Student: The target is the YjcQ protein from Coriobacteriia.

Its sequence is: MARDDMHVIMYTILKYLYECLKSGIDPDPLKFSAEALGINERYWTAIVADLANRGYIRGVVVVHKPSGDVVQVVNPSVTIEGVEFMMENSMMQKALDFVKEAKSAIPFV

The starting minibinder is: SPEVERKVRAIAANMRTLARKGVTRVEFFLIVITTIPSLPSKVVKELLDEYDEVKAEVDAEEAQ

The two are predicted to dock like this:
């Protein structure tokens, strides 16, 4: 992939949760599941666990098992730190700029 | 709602354009959720499945 896959995925999760927060909508965990994002469960688990461990999201339970970590999404939300990270990280801002440019090809949205 | 339906139709009508620009599944998903944050998960899945098909078609055409 020419663009950084991990930063796009992180941005997508954080942005979705931030839009839900601003709109007063309860987030739907199925919208940022591994299947929705098109990535394998282990990769998804690593990303979501790291976001939670860093304090960028909450409402996620990381269960450490001998077979590997398992993540349960209960009542997910983005934190202020997560919003600041999303807005200040240069690689995530590049993902936002690309999305804006691509989206401009869609009339009336 | 009519506004949501219009946005869904606009996204669906432009999938080939997005695919030609190299928009990946995750990037397409990002476009969908930032354009229509309230869209039901079932409809999001339908758009993603359709985009996968469109992307595969475009990629095959460009490989020739």
């Amino acid at each position: 992939m020419a663009r950084d896959d991990m930063h796009v995925i992180m941005y997508t999760i954080l942005k979705y949760l931030y839009e839900c927060l601003k709109s007063g909508i309860d987030p739907d965990p199925l919208k940022f599941s591994a299947e929705a994002l098109g990535i394998n469960e282990r990769y998804w688990t690593a990303i979501v666990a790291d976001l939670a461990n860093r304090g960028y999201i909450r409402g996620v339970v990381v269960v450490h098992k001998p077979s590997g970590d398992v993540v349960q999404v209960v009542n997910p939300s983005v934190t202020i730190e997560g919003v600041e990270f999303m807005m200040e990280n240069s690689m995530m801002q590049k993902a936002l700029d690309f999305v804006k440019e691509a989206k401009s090809a869609i009339p009336f949205v | 709602s009519p506004e949501v339906e219009r946005k869904v139709r606009a996204i669906a009508a432009n999938m080939r354009t997005l695919a030609r620009k190299g928009v990946t599944r995750v990037e397409f998903f990002l476009i969908v959720i930032t354009t229509i944050p309230s869209l039901p998960s079932k409809v999001v899945k339908e758009l993603l499945d359709e985009y996968d098909e469109v992307k595969a078609e475009v990629d095959a055409e460009e490989a020739q």

Tutor: Every structure and outcome here is a computed prediction, not a laboratory measurement.

Student: What does the swap R25S do in the first round?

Tutor: It is predicted to weaken binding greatly. Binder Arg25, in helix 2, hydrogen-bonds to the backbone of target Glu35 and Ala36. With serine there, the binder has no reliable placement, perhaps because so short a side chain cannot reach that backbone. The starting sequence remains the working design.

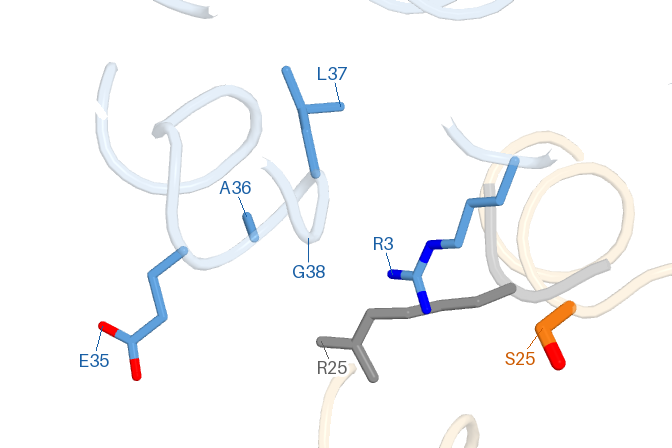
R25S beside target Glu35, Ala36 and Leu37, with the old side chain gray, the new one orange and target residues blue. The close-ups each come from a single predicted structure, whose polar contacts are dashed; the text goes by what most predictions agree on, which may be fewer bonds.

Student: How about L30N, also in helix 2?

Tutor: It ranks higher and joins the working design. Binder Leu30 rests against target Tyr11, Thr12 and Val99, while Asn30 keeps Tyr11 and Val99. A polar amide may suit a site bordered by hydroxyl groups, but these contacts don't explain the gain.

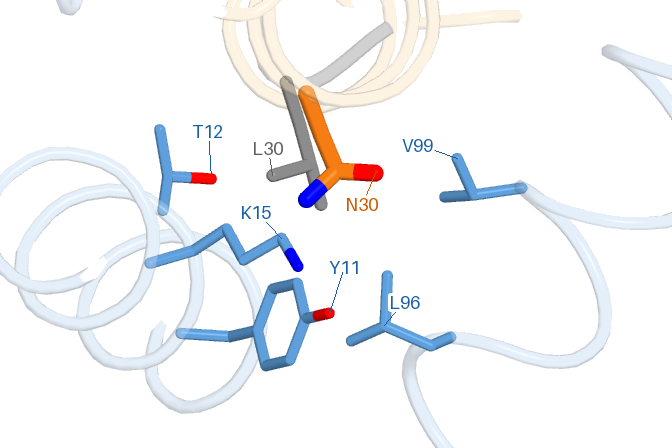
L30N among target Tyr11, Thr12, Lys15 and Val99.

Student: What happens with R25L and S41P together?

Tutor: A large predicted loss, so neither is kept. Binder Arg25 bonds to the target backbone and lies against target Leu37 and Gly38, while binder Ser41, in helix 3, hydrogen-bonds to target Asp28. The variant cannot be placed with confidence. Neither new side chain can form hydrogen bonds, so either swap could be responsible.

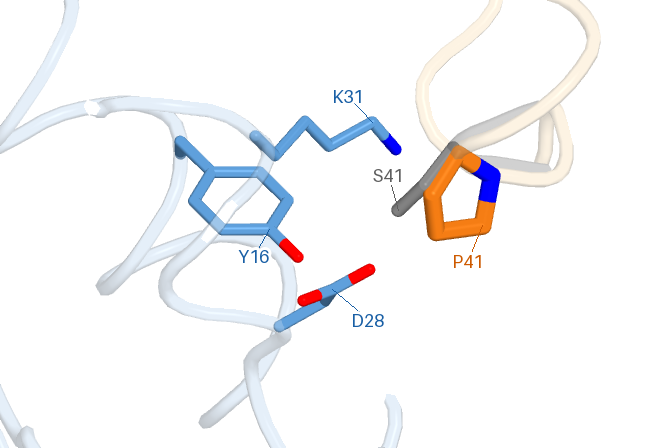
S41P laid onto the earlier design's pose, near target Tyr16, Asp28 and Lys31.

Student: And G22Q, in the loop after helix 1?

Tutor: That is expected to be a weaker binder, and glycine stays. Both residues make a backbone hydrogen bond to target Arg3, so the contacts offer no explanation. Glycine may simply fit this turn better, since it allows backbone angles that strain other residues.

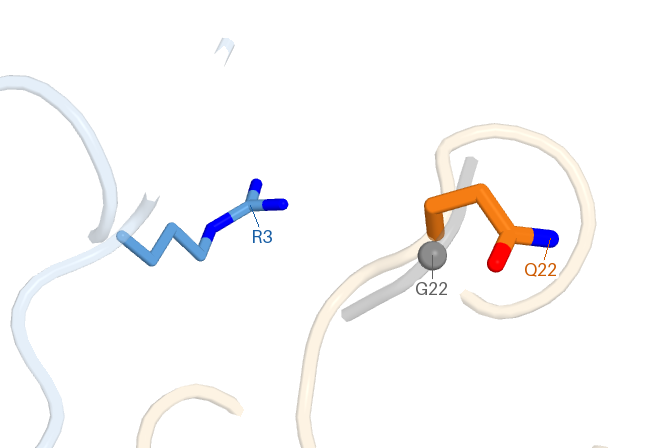
G22Q next to target Arg3.

Student: What comes of pairing A10P with L48E?

Tutor: The pair ranks lower and is dropped. In helix 1, binder Ala10 only grazes the target's tail, whereas Pro10 sits against target Val109. In helix 3, binder Leu48 leans on target Ala36, which Glu48 hardly reaches. Binder Phe29 picks up that alanine, but binder Asn14 leaves target Ile106, and binder Arg25 loses its bonds to the target backbone. Proline may distort the helix, or glutamate may be a poor partner for a methyl group.

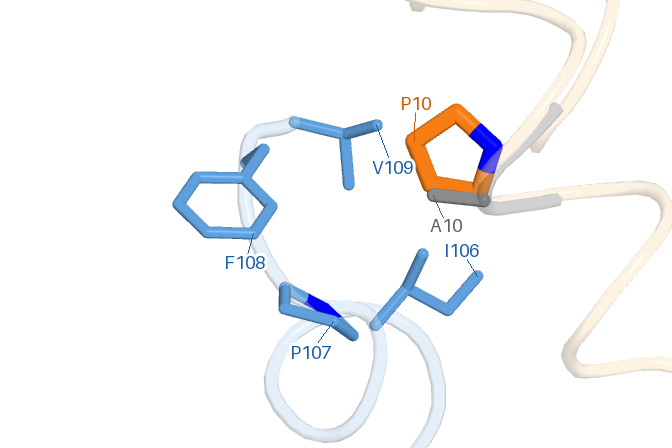
A10P beside target Ile106, Pro107, Phe108 and Val109.

Student: How do T24D and I31W fare?

Tutor: They are predicted to diminish binding sharply, and both are discarded. Binder Thr24, in the loop, brushes target Arg3, and binder Ile31, in helix 2, nestles against target Val99 and Lys103. No dependable pose emerges for the variant. Tryptophan could be too bulky for that space, though its effect can't be separated from the aspartate's.

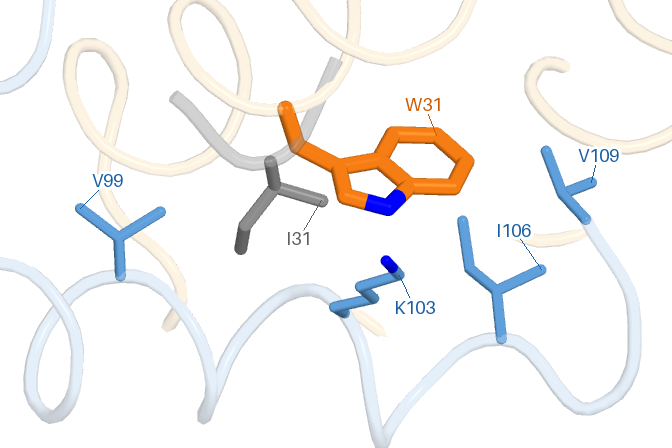
I31W among target Val99, Lys103, Ile106 and Val109.

Student: What about R25H with F29L?

Tutor: This is expected to be a much stronger binder, and both swaps enter the working design. Binder His25 retains the hydrogen bond to the backbone of target Ala36 and the contact with Leu37, giving up Glu35 and Gly38. A turn along helix 2, binder Phe29 touches target Thr12, Lys31 and Leu37, whereas Leu29 settles on Ala36 and Leu37.

Elsewhere, binder Lys7 and Ala10 meet target Phe108, binder Lys21 shifts from target Ala102 to Ala105, and binder Ile31 leaves target Val99. The more compact pair may seat the helix better while preserving a backbone bond, but neither swap can take the credit alone.

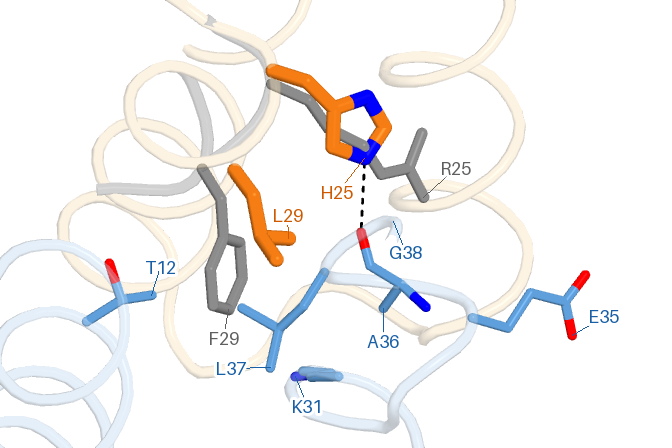
R25H and F29L with target Thr12, Lys31, Glu35, Ala36 and Leu37.

Student: What do K45R and E53R do in helix 3?

Tutor: Predicted binding is about the same, so they aren't adopted. Binder Lys45 skims target Glu35, and Arg45 skims both Glu35 and Ala36. Binder position 53 has no lasting contact either way. At the target's tail, binder Arg6 and Thr35 gain contacts as Lys7 and Ala10 lose theirs.

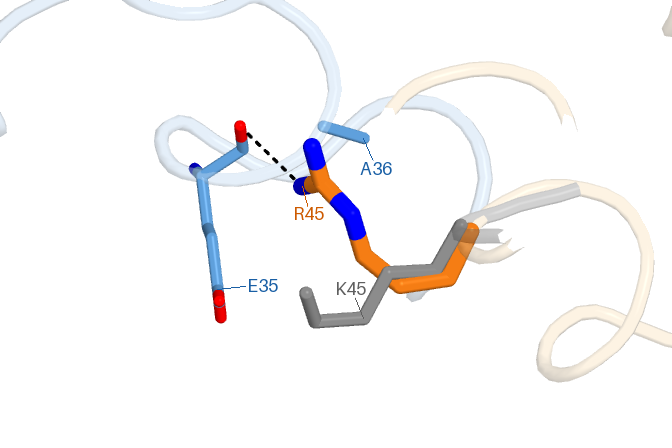
K45R near target Glu35 and Ala36.

Student: And K45R by itself?

Tutor: It ranks about level with the working design, which keeps lysine. Either side chain only just reaches target Glu35, and trading one positive charge for another at the rim probably alters little.

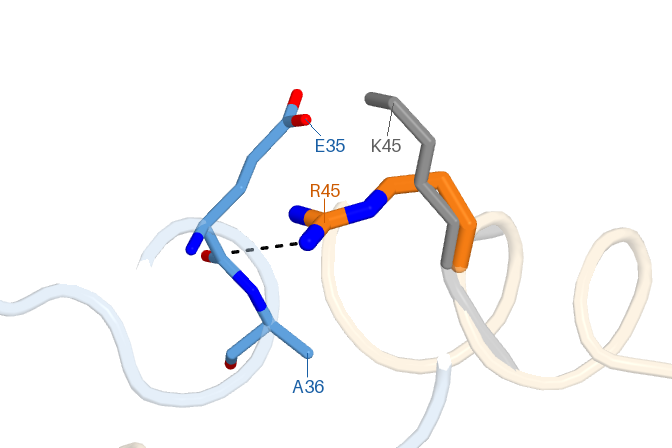
K45R alone, with target Glu35 and Ala36.

Student: How does the round with I11V and H25L go?

Tutor: It ranks far lower, and neither swap is retained. Binder His25 bonds to the backbone of target Ala36 and touches Leu37, but Leu25 makes no persistent contact. In helix 1, binder Ile11 rests on target Phe108, while the smaller Val11 merely grazes Ile106. Binder Ala10 and Leu48 also lose their packing. Valine may contribute, but every variant with serine or leucine at 25 fares badly, which suggests that position needs a hydrogen-bond donor with enough reach.

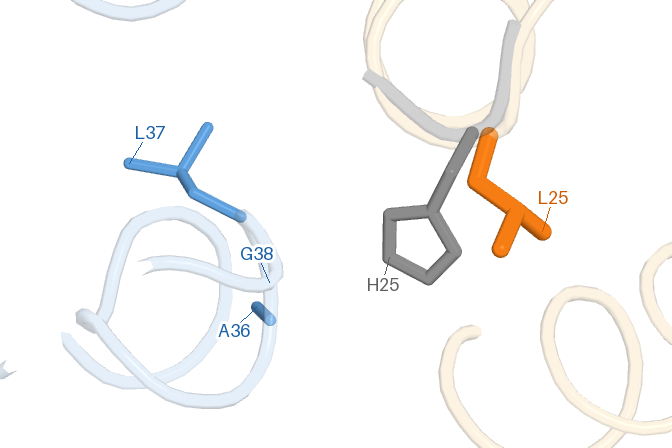
H25L beside target Ala36, Leu37 and Gly38.

Student: What is the effect of R6V, in helix 1?

Tutor: Essentially no predicted change, so arginine stays. Binder Arg6 touches target Val109 and bonds to its backbone, whereas Val6 lies against target Phe108. Binder Lys7 and Ala10 lose that phenylalanine, and binder Thr35 gains target Val109. The target's tail seems to accept several comparable arrangements.

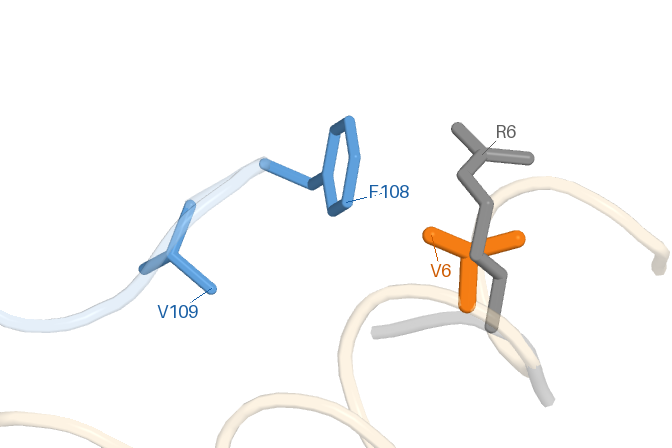
R6V near target Phe108 and Val109.

Student: And I33T, in helix 2?

Tutor: It is predicted to weaken binding severely and is set aside. Binder Ile33 fits against target Tyr16 and Lys31, and with threonine the binder's placement becomes uncertain. An aromatic ring and the hydrocarbon stem of a lysine offer a greasy surface, which the smaller, more polar threonine probably covers poorly.

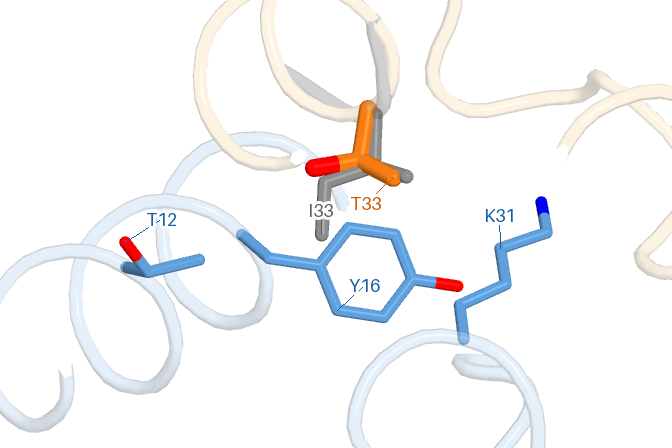
I33T laid onto the earlier design's pose, with target Thr12, Tyr16 and Lys31.

Student: Where does T35N land?

Tutor: Roughly even in rank, leaving the working design unchanged. Binder Thr35, in helix 2, hydrogen-bonds to target Lys103 and touches both it and Phe108. Asn35 keeps only the phenylalanine. Meanwhile binder Ile31 regains target Val99, and binder Lys21 moves from target Ala105 to Ala102. The hydrogen bond may be dispensable, or those shifts may offset its loss.

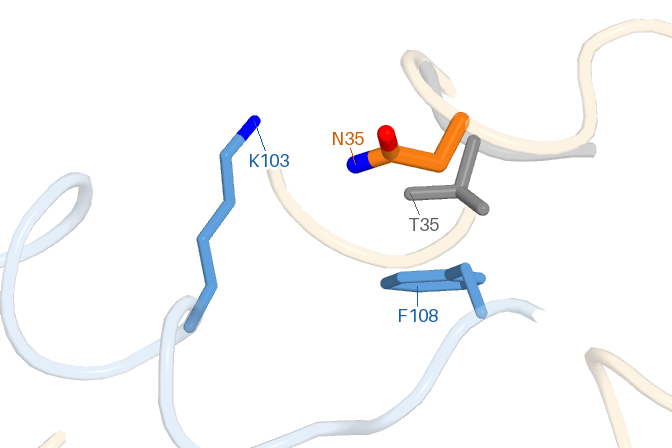
T35N beside target Lys103 and Phe108.

Student: What about V26F with S41M?

Tutor: That is a predicted loss, and the pair is left behind. Binder Val26, in helix 2, sits against target Val8, Ile9 and Leu37, and Phe26 adds Asp5. Binder Ser41 only brushes the target at this stage, while Met41 presses on target Leu30 and Lys31. Contacts shift elsewhere too, with binder Lys7 and Ala10 leaving target Phe108. The extra bulk may nudge the binder out of its preferred fit, though either swap could be the cause.

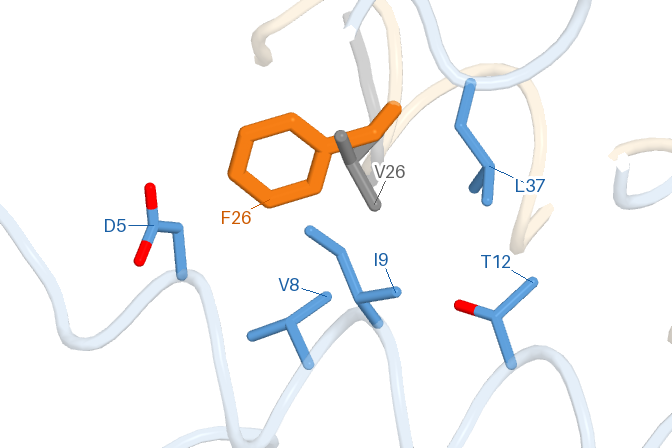
V26F among target Asp5, Val8, Ile9 and Leu37.

Student: How do P2A and V43E turn out?

Tutor: They are predicted to boost binding, and both are carried forward. Neither binder position, 2 in helix 1 or 43 in helix 3, has a steady hold on the target before or after. Elsewhere, binder Arg6 bonds to the backbone of target Phe108 as binder Lys7 and Ala10 leave that residue. The backbone of binder Lys21 bonds to target Arg3, and binder Val23 moves from target Phe98 to Ala102. The benefit looks indirect, and the contacts don't reveal which swap produces it.

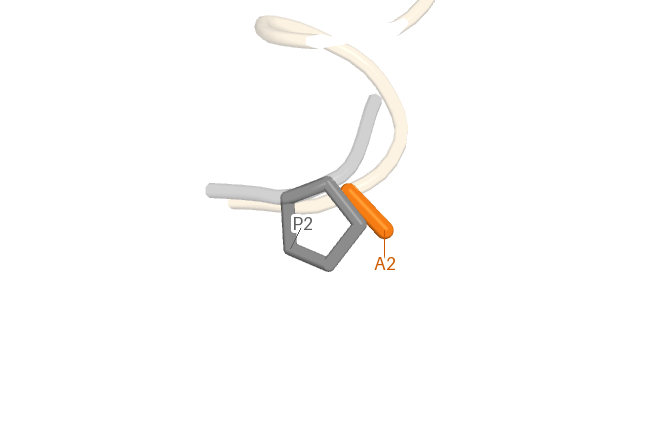
P2A, with no target residue close enough to be drawn.

Student: What does N30D do?

Tutor: It ranks lower, so asparagine remains. In the current working design, binder Asn30 hydrogen-bonds to target Thr12 and touches Val99. Asp30 contacts target Tyr11, Thr12 and Val99 without that bond. Binder Lys21 also loses its bond to target Arg3 and its salt bridge with Glu101, while binder Val23 and Glu27 settle against target Phe98. Since asparagine outranks both leucine and aspartate, this site appears to prefer a polar but uncharged group.

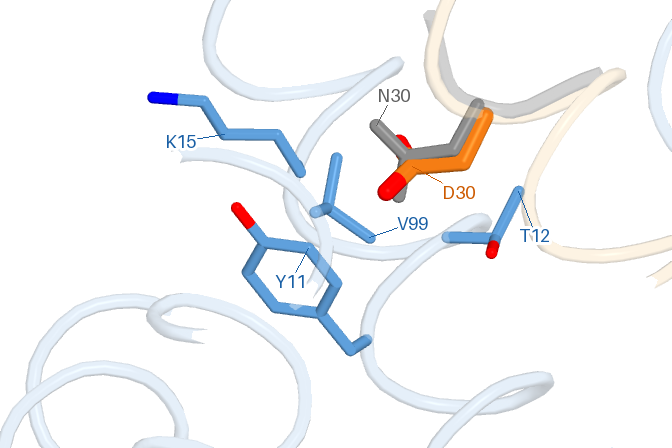
N30D among target Tyr11, Thr12, Lys15 and Val99.

Student: And L18W together with L48M?

Tutor: The pair is predicted to diminish binding and isn't kept. In helix 1, binder Leu18 touches target Ile106. Trp18 keeps that contact, reaches target Ala102 and bonds to its backbone. However, binder Met48 loses leucine's hold on target Ala36, and binder Arg6 and Lys21 lose their polar links to target Phe108, Arg3 and Glu101. Those losses may outweigh the new bond, but the swaps aren't tested separately.

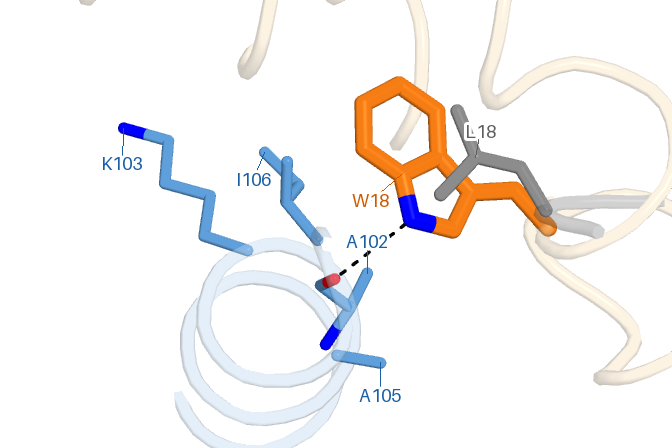
L18W near target Ala102, Lys103, Ala105 and Ile106.

Student: Which design ranks best overall?

Tutor: The one carrying P2A, R25H, F29L, L30N and V43E. It is expected to be a far stronger binder than the start, and its interface is predicted with confidence.

Its sequence is: SAEVERKVRAIAANMRTLARKGVTHVEFLNIVITTIPSLPSKEVKELLDEYDEVKAEVDAEEAQ

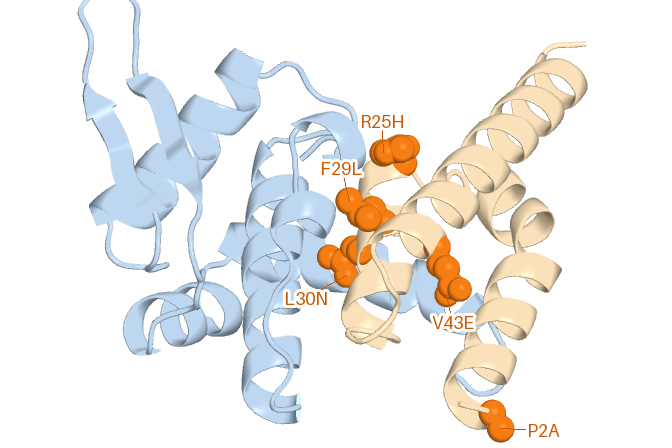
The whole final complex, with the target pale blue, the binder pale orange and the side chains that differ from the start as orange spheres.

Student: So what does this target want from a binder?

Tutor: The predictions favor an interface built around binder helix 2. Position 25 wants a donor that reaches the backbone of target Ala36, and histidine does best, in combination with leucine at 29. Position 30 favors a neutral amide beside target Thr12, and position 33 a hydrophobic side chain such as isoleucine against target Tyr16 and Lys31. Binder Val26 covers target Val8, Ile9 and Leu37, while binder Ile31 meets target Ala102 and Lys103.

Around that core, the predictions favor glycine at binder position 22. The modelled complex also has binder Leu18 on target Ile106, binder Leu48 on target Ala36, binder Ser41 bonded to target Asp28, and salt bridges from binder Glu27 and Lys21 to target Arg3 and Glu101, respectively. No round isolates their worth.

The predictions argue against serine at binder position 25, threonine at 33, aspartate at 30 and glutamine at 22. Paired swaps also cast doubt on leucine at 25, large aromatics at 18, 26 and 31, prolines at 10 and 41, and replacing Leu48. Positions 6, 35, 45 and 53 tolerate the swaps tried, so they appear to offer the most freedom.